Editing a nanobody against a MIP18 family-like domain

The target, a MIP18 family-like domain-containing protein: MKTTEEKIREALKKVIDPELGVSIVDLGLIYDVRYEAGEAEIEMTLTSPGCPLAPVIDKKVREAMEEVPEVKNVTVDLVWDPPWSKEAMSEELRAELGID

The starting nanobody, numbered sequentially along its chain: DVQLVESGGGLVQPGGSLRLSCAASGRTFSTYIMGWFRQAPGKEREFVVAINGVGITEDAVSLEGRFTISRDNAKNTVYLQINSLRPEDTAVYYCASSWSGGGRPERLARRVDYWGQGTLVTVSS

Predicted starting complex, target first:
């Protein structure tokens, strides 16, 4: 039986970064997932500060949370420390994308 | 369904050194924060040190840098080097992991998804 946090993580795997075509989970953009009594808090980053796709990714994350019926409210907290780097991706994924 | 198996514990004298290993099976290792906790007899389990998927580390301030973590993603293994051992370091040391490889390593202290069985380190006087 899956916890609500596990259901949230699974839903987030479906959110695709539109520039790279890769799940935001596989990119290492999700730093923490917290859930309490209907409230989901998602701490995440982006590949760079000032990314113009931030509103698109925010919207996709909120839409993905609609797949989890236990979630009534969503807070998306964008953080920049630690900064994201390509090493957050597996070596296999970096090879597939041509970024060593 | 991730399994963590510690090894390398044993009896050491004060001032000595010991290296613990934690072998992981299952999921992609690089997307997890990995780390170590310890539990001394009669005490609560406490955070020791963690390393995230990109190699950023954080340790408990009270340990004064005597504990060094490293990881080998190709072998799905994390290591703990313990130097200048003191009798108060006597404890069962547990490997731990948390899904969230890009976040700050100390977040492992708030949430552990998988635990190992533990390996005993005894520092005798």
């Amino acid at each position: 039986m899956k916890t609500t946090e596990e259901k949230i993580r699974e839903a987030l795997k479906k959110v695709i970064d539109p520039e790279l075509g890769v799940s935001i989970v596989d990119l290492g953009l999700i730093y923490d997932v917290r859930y309490e009594a209907g409230e989901a808090e998602i701490e995440m980053t982006l590949t760079s500060p000032g990314c113009p796709l931030a509103p698109v990714i925010d919207k996709k994350v909120r839409e993905a949370m609609e797949e989890v019926p236990e979630v009534k409210n969503v807070t998306v907290d964008l953080v920049w420390d630690p900064p994201w780097s390509k090493e957050a991706m597996s070596e296999e994924l970096r090879a597939e994308l041509g970024i060593d | 369904d991730v399994q963590l198996v510690e090894s390398g514990g044993g009896l050491v004298q004060p001032g000595g050194s010991l290296r613990l290993s934690c072998a992981a099976s299952g999921r992609t290792f690089s997307t997890y924060i990995m780390g170590w906790f310890r539990q001394a007899p009669g005490k609560e389990r406490e955070f020791v040190v963690a390393i995230n998927g990109v190699g950023i580390t954080e340790d408990a301030v009270s340990l004064e840098g005597r504990f060094t973590i490293s990881r080998d993603n190709a072998k799905n293994t994390v290591y703990l080097q313990i130097n200048s051992l003191r009798p108060e370091d006597t404890a069962v040391y547990y490997c731990a992991s948390s899904w969230s490889g890009g976040g700050r390593p100390e977040r492992l202290a708030r949430r552990v998804d998988y635990w190992g069985q533990g390996t005993l380190v005894t520092v005798s006087s």

The site on the target spanned helices (including Glu5, Arg9, Val25, Glu87 and Ala88), strands (Tyr31 to Arg34, and Glu43) and loops (including Ile30, Asp81 and Pro82). Every structure and binding outcome here was computed, not measured. Edited residues always belong to the nanobody, and their contact partners to the target.

We began in CDR3, with Gly103 to Glu and Arg110 to Asn. The glycine had grazed target Tyr31 and Pro82, and the arginine had paired with Asp32. The binder with these edits was a weaker predicted hit than the starting design. It could not be placed reliably, and glutamate may have crowded the loop.

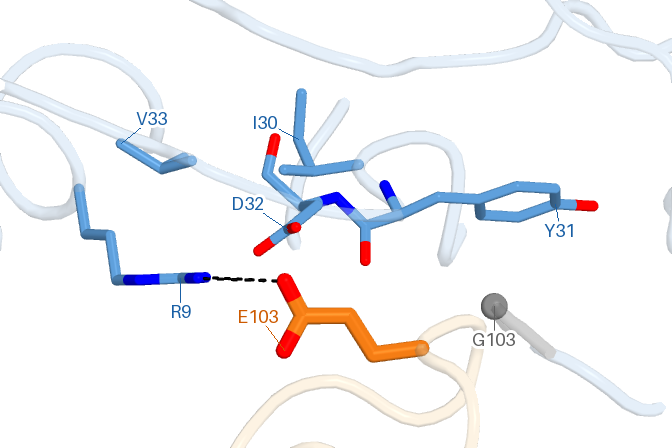
Gly103 to Glu near target Ile30, Tyr31 and Asp32, with old side chains gray, new ones orange and target residues blue. Throughout, dashed lines are the polar contacts of just the one model drawn; only those that persist from model to model count as bonds in the text.

Next came Ser30 to Arg in CDR1, with Gly103 to Asn and Arg111 to Tyr in CDR3. Ser30 had brushed target Ser90, Gly103 lay as before, and Arg111 had formed salt bridges with Glu5 and Asp32. This was probably a worse binder, by prediction. Its position was uncertain, but tyrosine could not have supplied the lost positive charge.

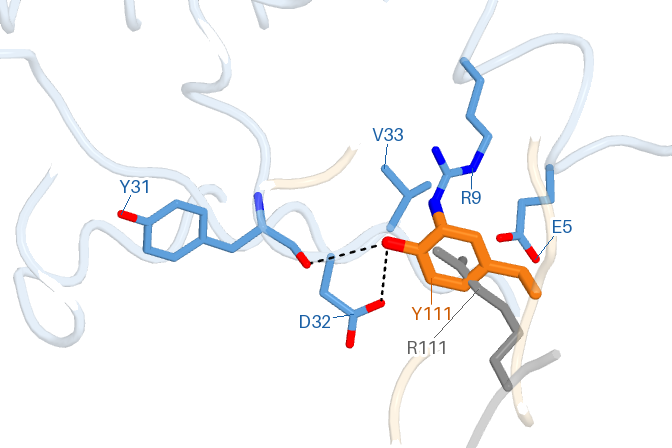
Arg111 to Tyr near target Glu5, Arg9 and Asp32.

Another design combined Val54 to Gly in CDR2 with Ser98 to Lys in CDR3. The valine had rested on target Glu87 and Ala88, while the serine had no regular partner. The binder bearing both was predicted to perform like the running best, and was not kept. Lys98 reached Asp32, but the nanobody's Arg111 let go of it and Gly54 packed less, so gains and losses may have cancelled.

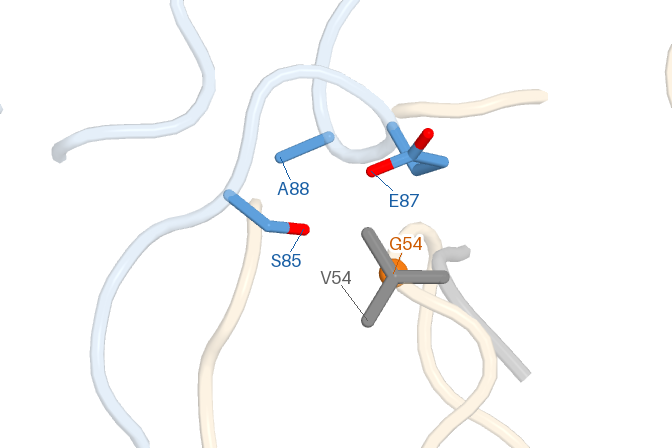
Val54 to Gly beside target Ser85, Glu87 and Ala88.

Then came Gly53 to Val, Val54 to Gly and Ser100 to Ala. Gly53 had skimmed target Glu87, Val54 had lain against Glu87 and Ala88, and Ser100 had hydrogen-bonded to the backbone of Ile30 and Tyr31. Incorporating these was predicted to boost affinity, and this became the running best. Val53 now covered Ala88, and Ala100 sat against Ile30 and Tyr31. Nonpolar packing plausibly repaid the lost hydrogen bonding.

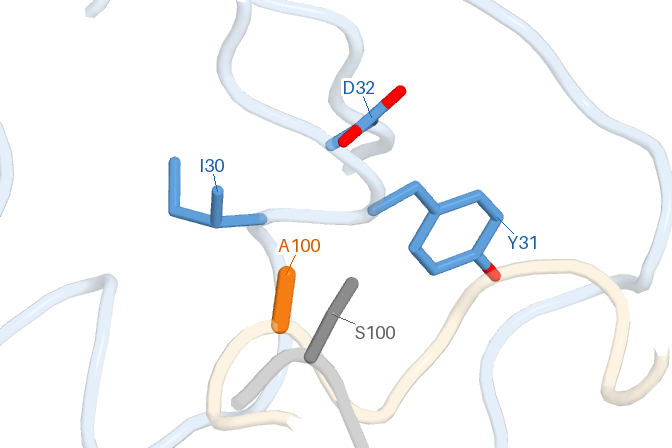
Ser100 to Ala beside target Ile30, Tyr31 and Asp32.

The next edits were Arg27 to His in CDR1 and Gly102 to Glu in CDR3. Arg27 had no lasting contact by then, and Gly102 lay lightly along target Gly28, Ile30, Tyr31 and Pro82. In this event, predicted affinity decreased sharply. No dependable complex emerged, perhaps because a charged side chain could not fit where the glycine had been.

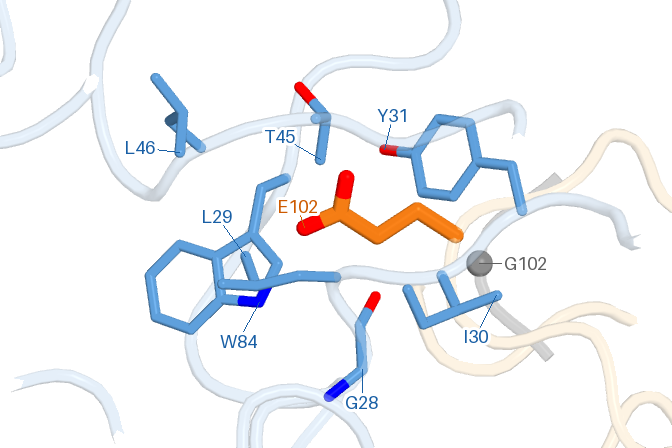
Gly102 to Glu, laid onto the earlier pose, near target Gly28, Ile30 and Tyr31.

Arg104 to Ile and Asp113 to Asn changed CDR3 residues that had formed salt bridges with target Asp81 and Arg9, respectively. With these edits, modelled affinity fell. The nanobody shifted, Ile104 leaned on Pro82, and Asn113 found no consistent partner. The new packing apparently could not replace the charge pairs.

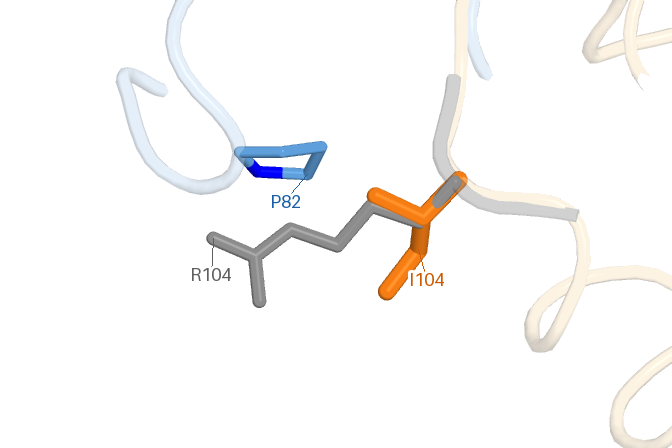
Arg104 to Ile beside target Pro82, with the old binder laid onto the new pose.

Ser98 to Lys returned, now with Arg110 to His. Neither old residue held a steady contact in the running best. This binder was a stronger predicted hit, and both edits were carried forward. Lys98 again took target Asp32 from the nanobody's Arg111, Trp99 of the nanobody reached target Leu12, and His110 stayed unengaged. Since Lys98 had also appeared in a neutral design, its value may depend on the accompanying edits.

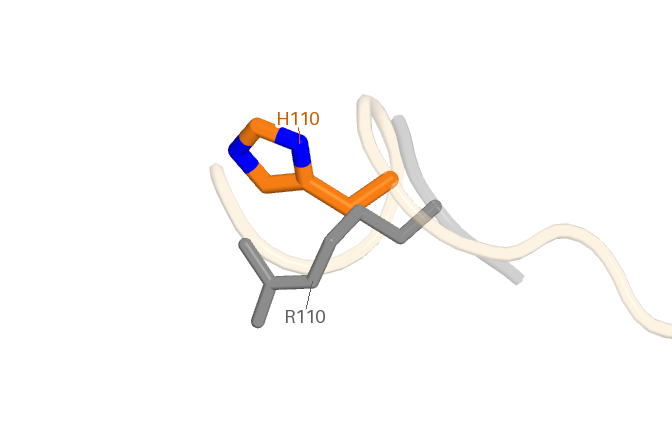
Arg110 to His, with no target residue close enough to draw.

We then had Gly103 to His, Arg107 to Leu and Tyr114 to Ile, all in CDR3. Gly103 had grazed target Ile30, Tyr31 and Pro82, Arg107 had bridged Asp32 and Glu43, and Tyr114 had brushed Arg9. The prediction was a much worse binder, with no trustworthy placement. Crowding at 103 and a greasy leucine facing acidic residues were both plausible causes.

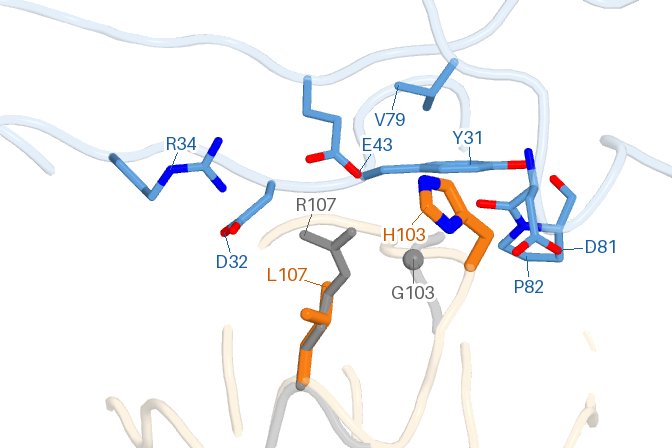
Gly103 to His and Arg107 to Leu, laid onto the earlier pose, near target Tyr31, Asp32, Glu43 and Pro82.

Tyr32 to Asn in CDR1 came with Gly103 to Ala. The tyrosine had just reached target Arg9, and the glycine still skirted Ile30, Tyr31 and Pro82. The binder bearing them was predicted to underperform the running best by a wide margin. Asn32 had no stable contact, and Ala103 pressed on Tyr31. The nanobody moved, losing packing on Ala88, Pro82 and Leu12, which suggested that even a methyl group at 103 might displace it.

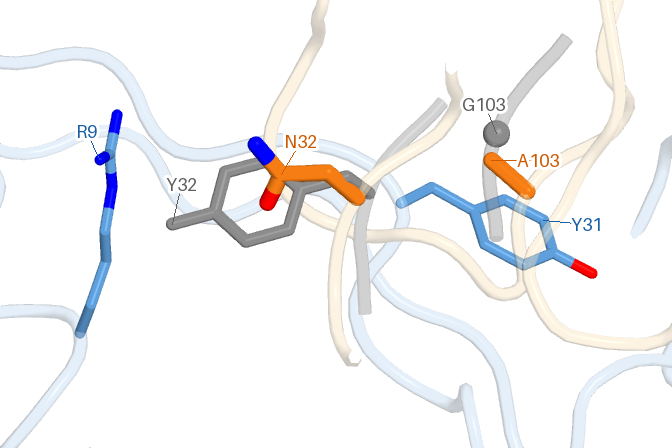
Gly103 to Ala and Tyr32 to Asn near target Arg9 and Tyr31.

Next were Trp99 to Tyr and Asp113 to Tyr. The tryptophan had nestled among target Arg9, Leu12, Val25, Ile30 and Val33, while the aspartate paired with Arg9. Incorporating these was expected to reduce affinity greatly. The binding mode became uncertain. A smaller ring may have underfilled that largely hydrophobic patch, and Tyr113 offered Arg9 no countercharge.

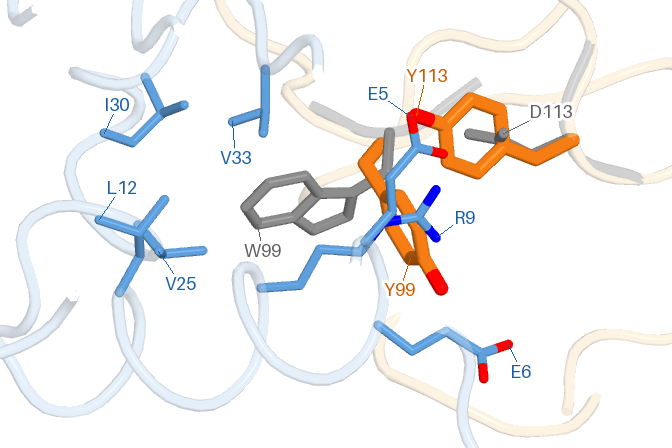
Trp99 to Tyr and Asp113 to Tyr, laid onto the earlier pose, near target Arg9, Val25 and Ile30.

Lys98 to Asn, Trp99 to Glu and Ala100 to Ser altered a stretch that had touched target Asp32, the hydrophobic patch and Ile30, respectively. In this event, computed affinity decreased steeply. No convincing arrangement was found. Putting an acid into the patch seemed costly, although the lysine's charge had gone too.

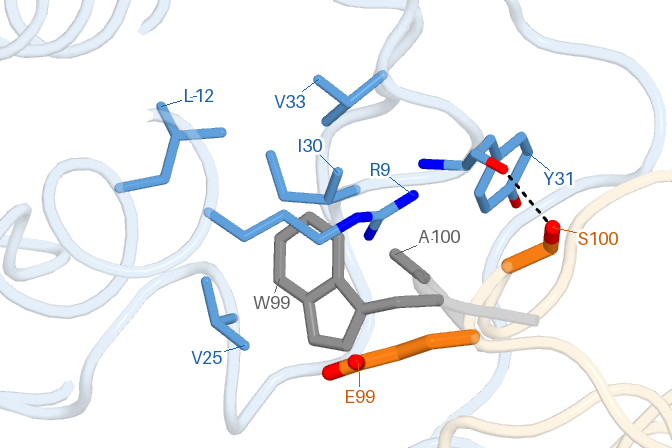
Trp99 to Glu and Ala100 to Ser near target Leu12, Val25 and Ile30.

Ala109 to Asn was paired with Arg111 to Lys in CDR3. The alanine had no regular partner, and the arginine bridged to target Glu5 while lying near the like charge of Arg9. With these edits, predicted affinity rose, giving a new running best. Lys111 kept the same neighbours and Asn109 remained free, so the contacts did not explain the gain.

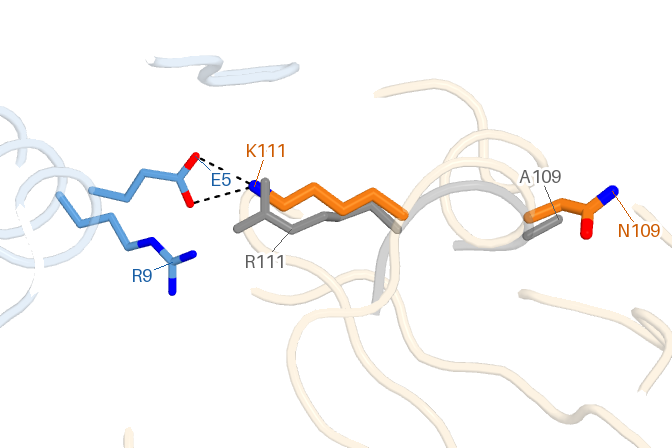
Arg111 to Lys and Ala109 to Asn, with target Glu5 and Arg9.

Then came Gly101 to His, Gly103 to Pro and Arg107 to Gly. Both glycines had lightly met target Ile30, Gly103 also Tyr31 and Pro82, and Arg107 had held Asp32 and Glu43. This binder was a far weaker predicted hit. It could not be positioned with confidence, possibly because the loop was bulkier and stiffer and had lost a charged anchor.

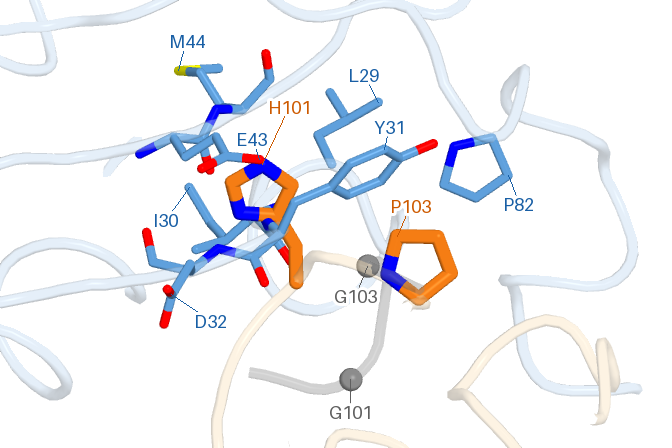
Gly101 to His and Gly103 to Pro, laid onto the earlier pose, near target Ile30, Tyr31 and Pro82.

Ile56 to Asp in CDR2 came with Tyr114 to Val. The isoleucine had packed against target Pro82, and the tyrosine had skimmed Glu6 and Arg9. The models indicated a probably worse binder. Asp56 only brushed Pro82, the nanobody's Arg104 stopped packing there, and Val114 lost touch. The proline ring likely preferred a nonpolar neighbour.

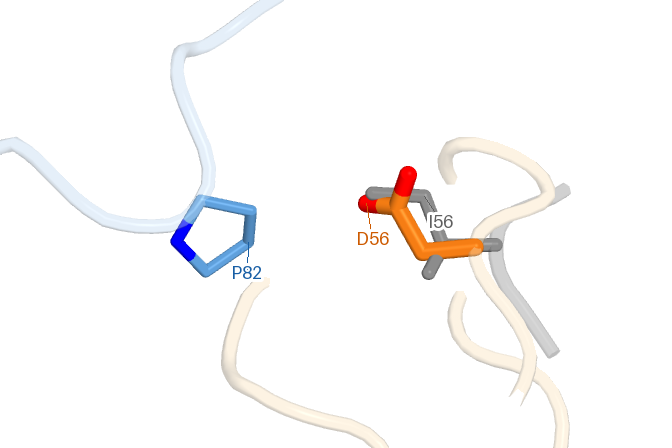
Ile56 to Asp beside target Pro82.

Arg107 to Tyr and Asp113 to Ile replaced the partners of target Asp32 and Glu43, and of Arg9, respectively. The binder bearing them was predicted to underperform the running best. Tyr107 lay against Tyr31, Asp32 and Glu43, hydrogen-bonding to the last, and Ile113 met Glu5. These neutral contacts seemed worth less than the salt bridges they replaced.

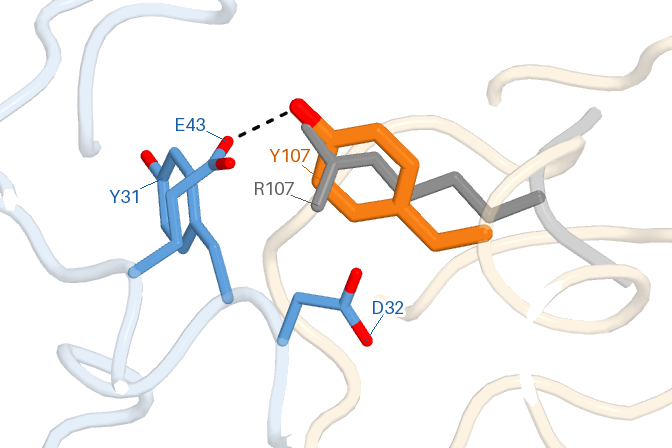
Arg107 to Tyr beside target Tyr31, Asp32 and Glu43.

Gly54 to Pro was combined with Arg107 to Lys. The glycine had only grazed target Glu87 and Ala88, and the arginine had bridged Asp32 and Glu43 near Arg34. Incorporating these was predicted to boost affinity, and both were kept. Pro54 settled onto Glu87 and Ala88, while Lys107 preserved the salt bridges and packed against Asp32. Either closer fit could have helped.

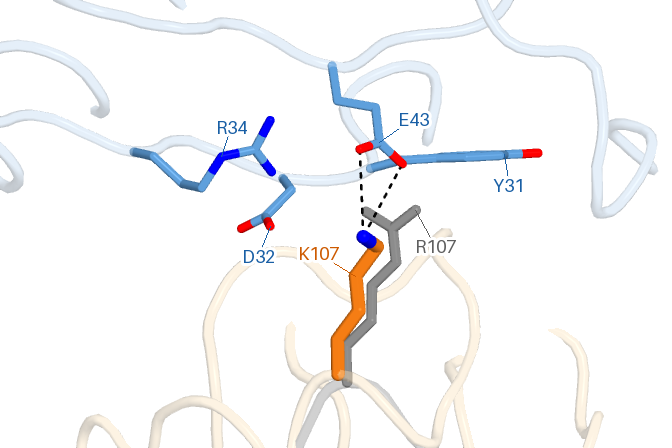
Arg107 to Lys among target Tyr31, Asp32, Arg34 and Glu43.

We also had Pro54 to Ile, Arg104 to Trp and Tyr114 to Leu. Pro54 had rested on target Glu87 and Ala88, Arg104 had engaged Asp81 and Pro82, and Tyr114 had brushed Glu6 and Arg9. In this event, predicted affinity decreased drastically. The placement was unreliable, and losing the charge opposite Asp81 was one possible reason.

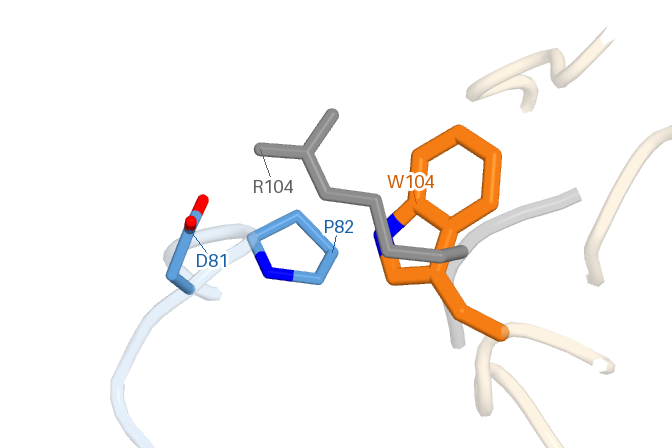
Arg104 to Trp beside target Asp81 and Pro82.

The overall best was the design that introduced Pro54 and Lys107, also carrying Val53, Lys98, Ala100, Asn109, His110 and Lys111. It was predicted to bind far better than the start, with a confidently modelled interface.

Its sequence: DVQLVESGGGLVQPGGSLRLSCAASGRTFSTYIMGWFRQAPGKEREFVVAINVPGITEDAVSLEGRFTISRDNAKNTVYLQINSLRPEDTAVYYCASKWAGGGRPEKLNHKVDYWGQGTLVTVSS

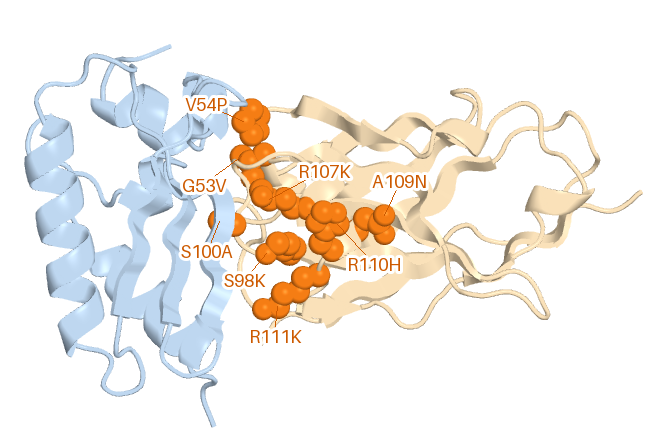
The final complex, with the target pale blue, the binder pale orange and side chains that differ from the start as orange spheres.

So what did this target want? Edits always came in groups, so each preference is an inference. The predictions favored a hydrophobic centre, with the nanobody's Trp99 against target Arg9, Val25, Ile30 and Val33, and a small Ala100 on Ile30. Around it they favored matched charges: Lys98 for target Asp32, Lys107 for Asp32 and Glu43, Arg104 for Asp81, Lys111 for Glu5, and Asp113 for Arg9. In CDR2 they favored nonpolar packing, with Val53 and Pro54 at the target's Glu87 and Ala88, and Ile56 on Pro82.

The predictions argued against neutralizing those charges, replacing Trp99 or Tyr114, or putting an acid at 56. They also favored leaving the nanobody's glycines at 101 to 103 alone, since every design that gave one a side chain was predicted to bind worse.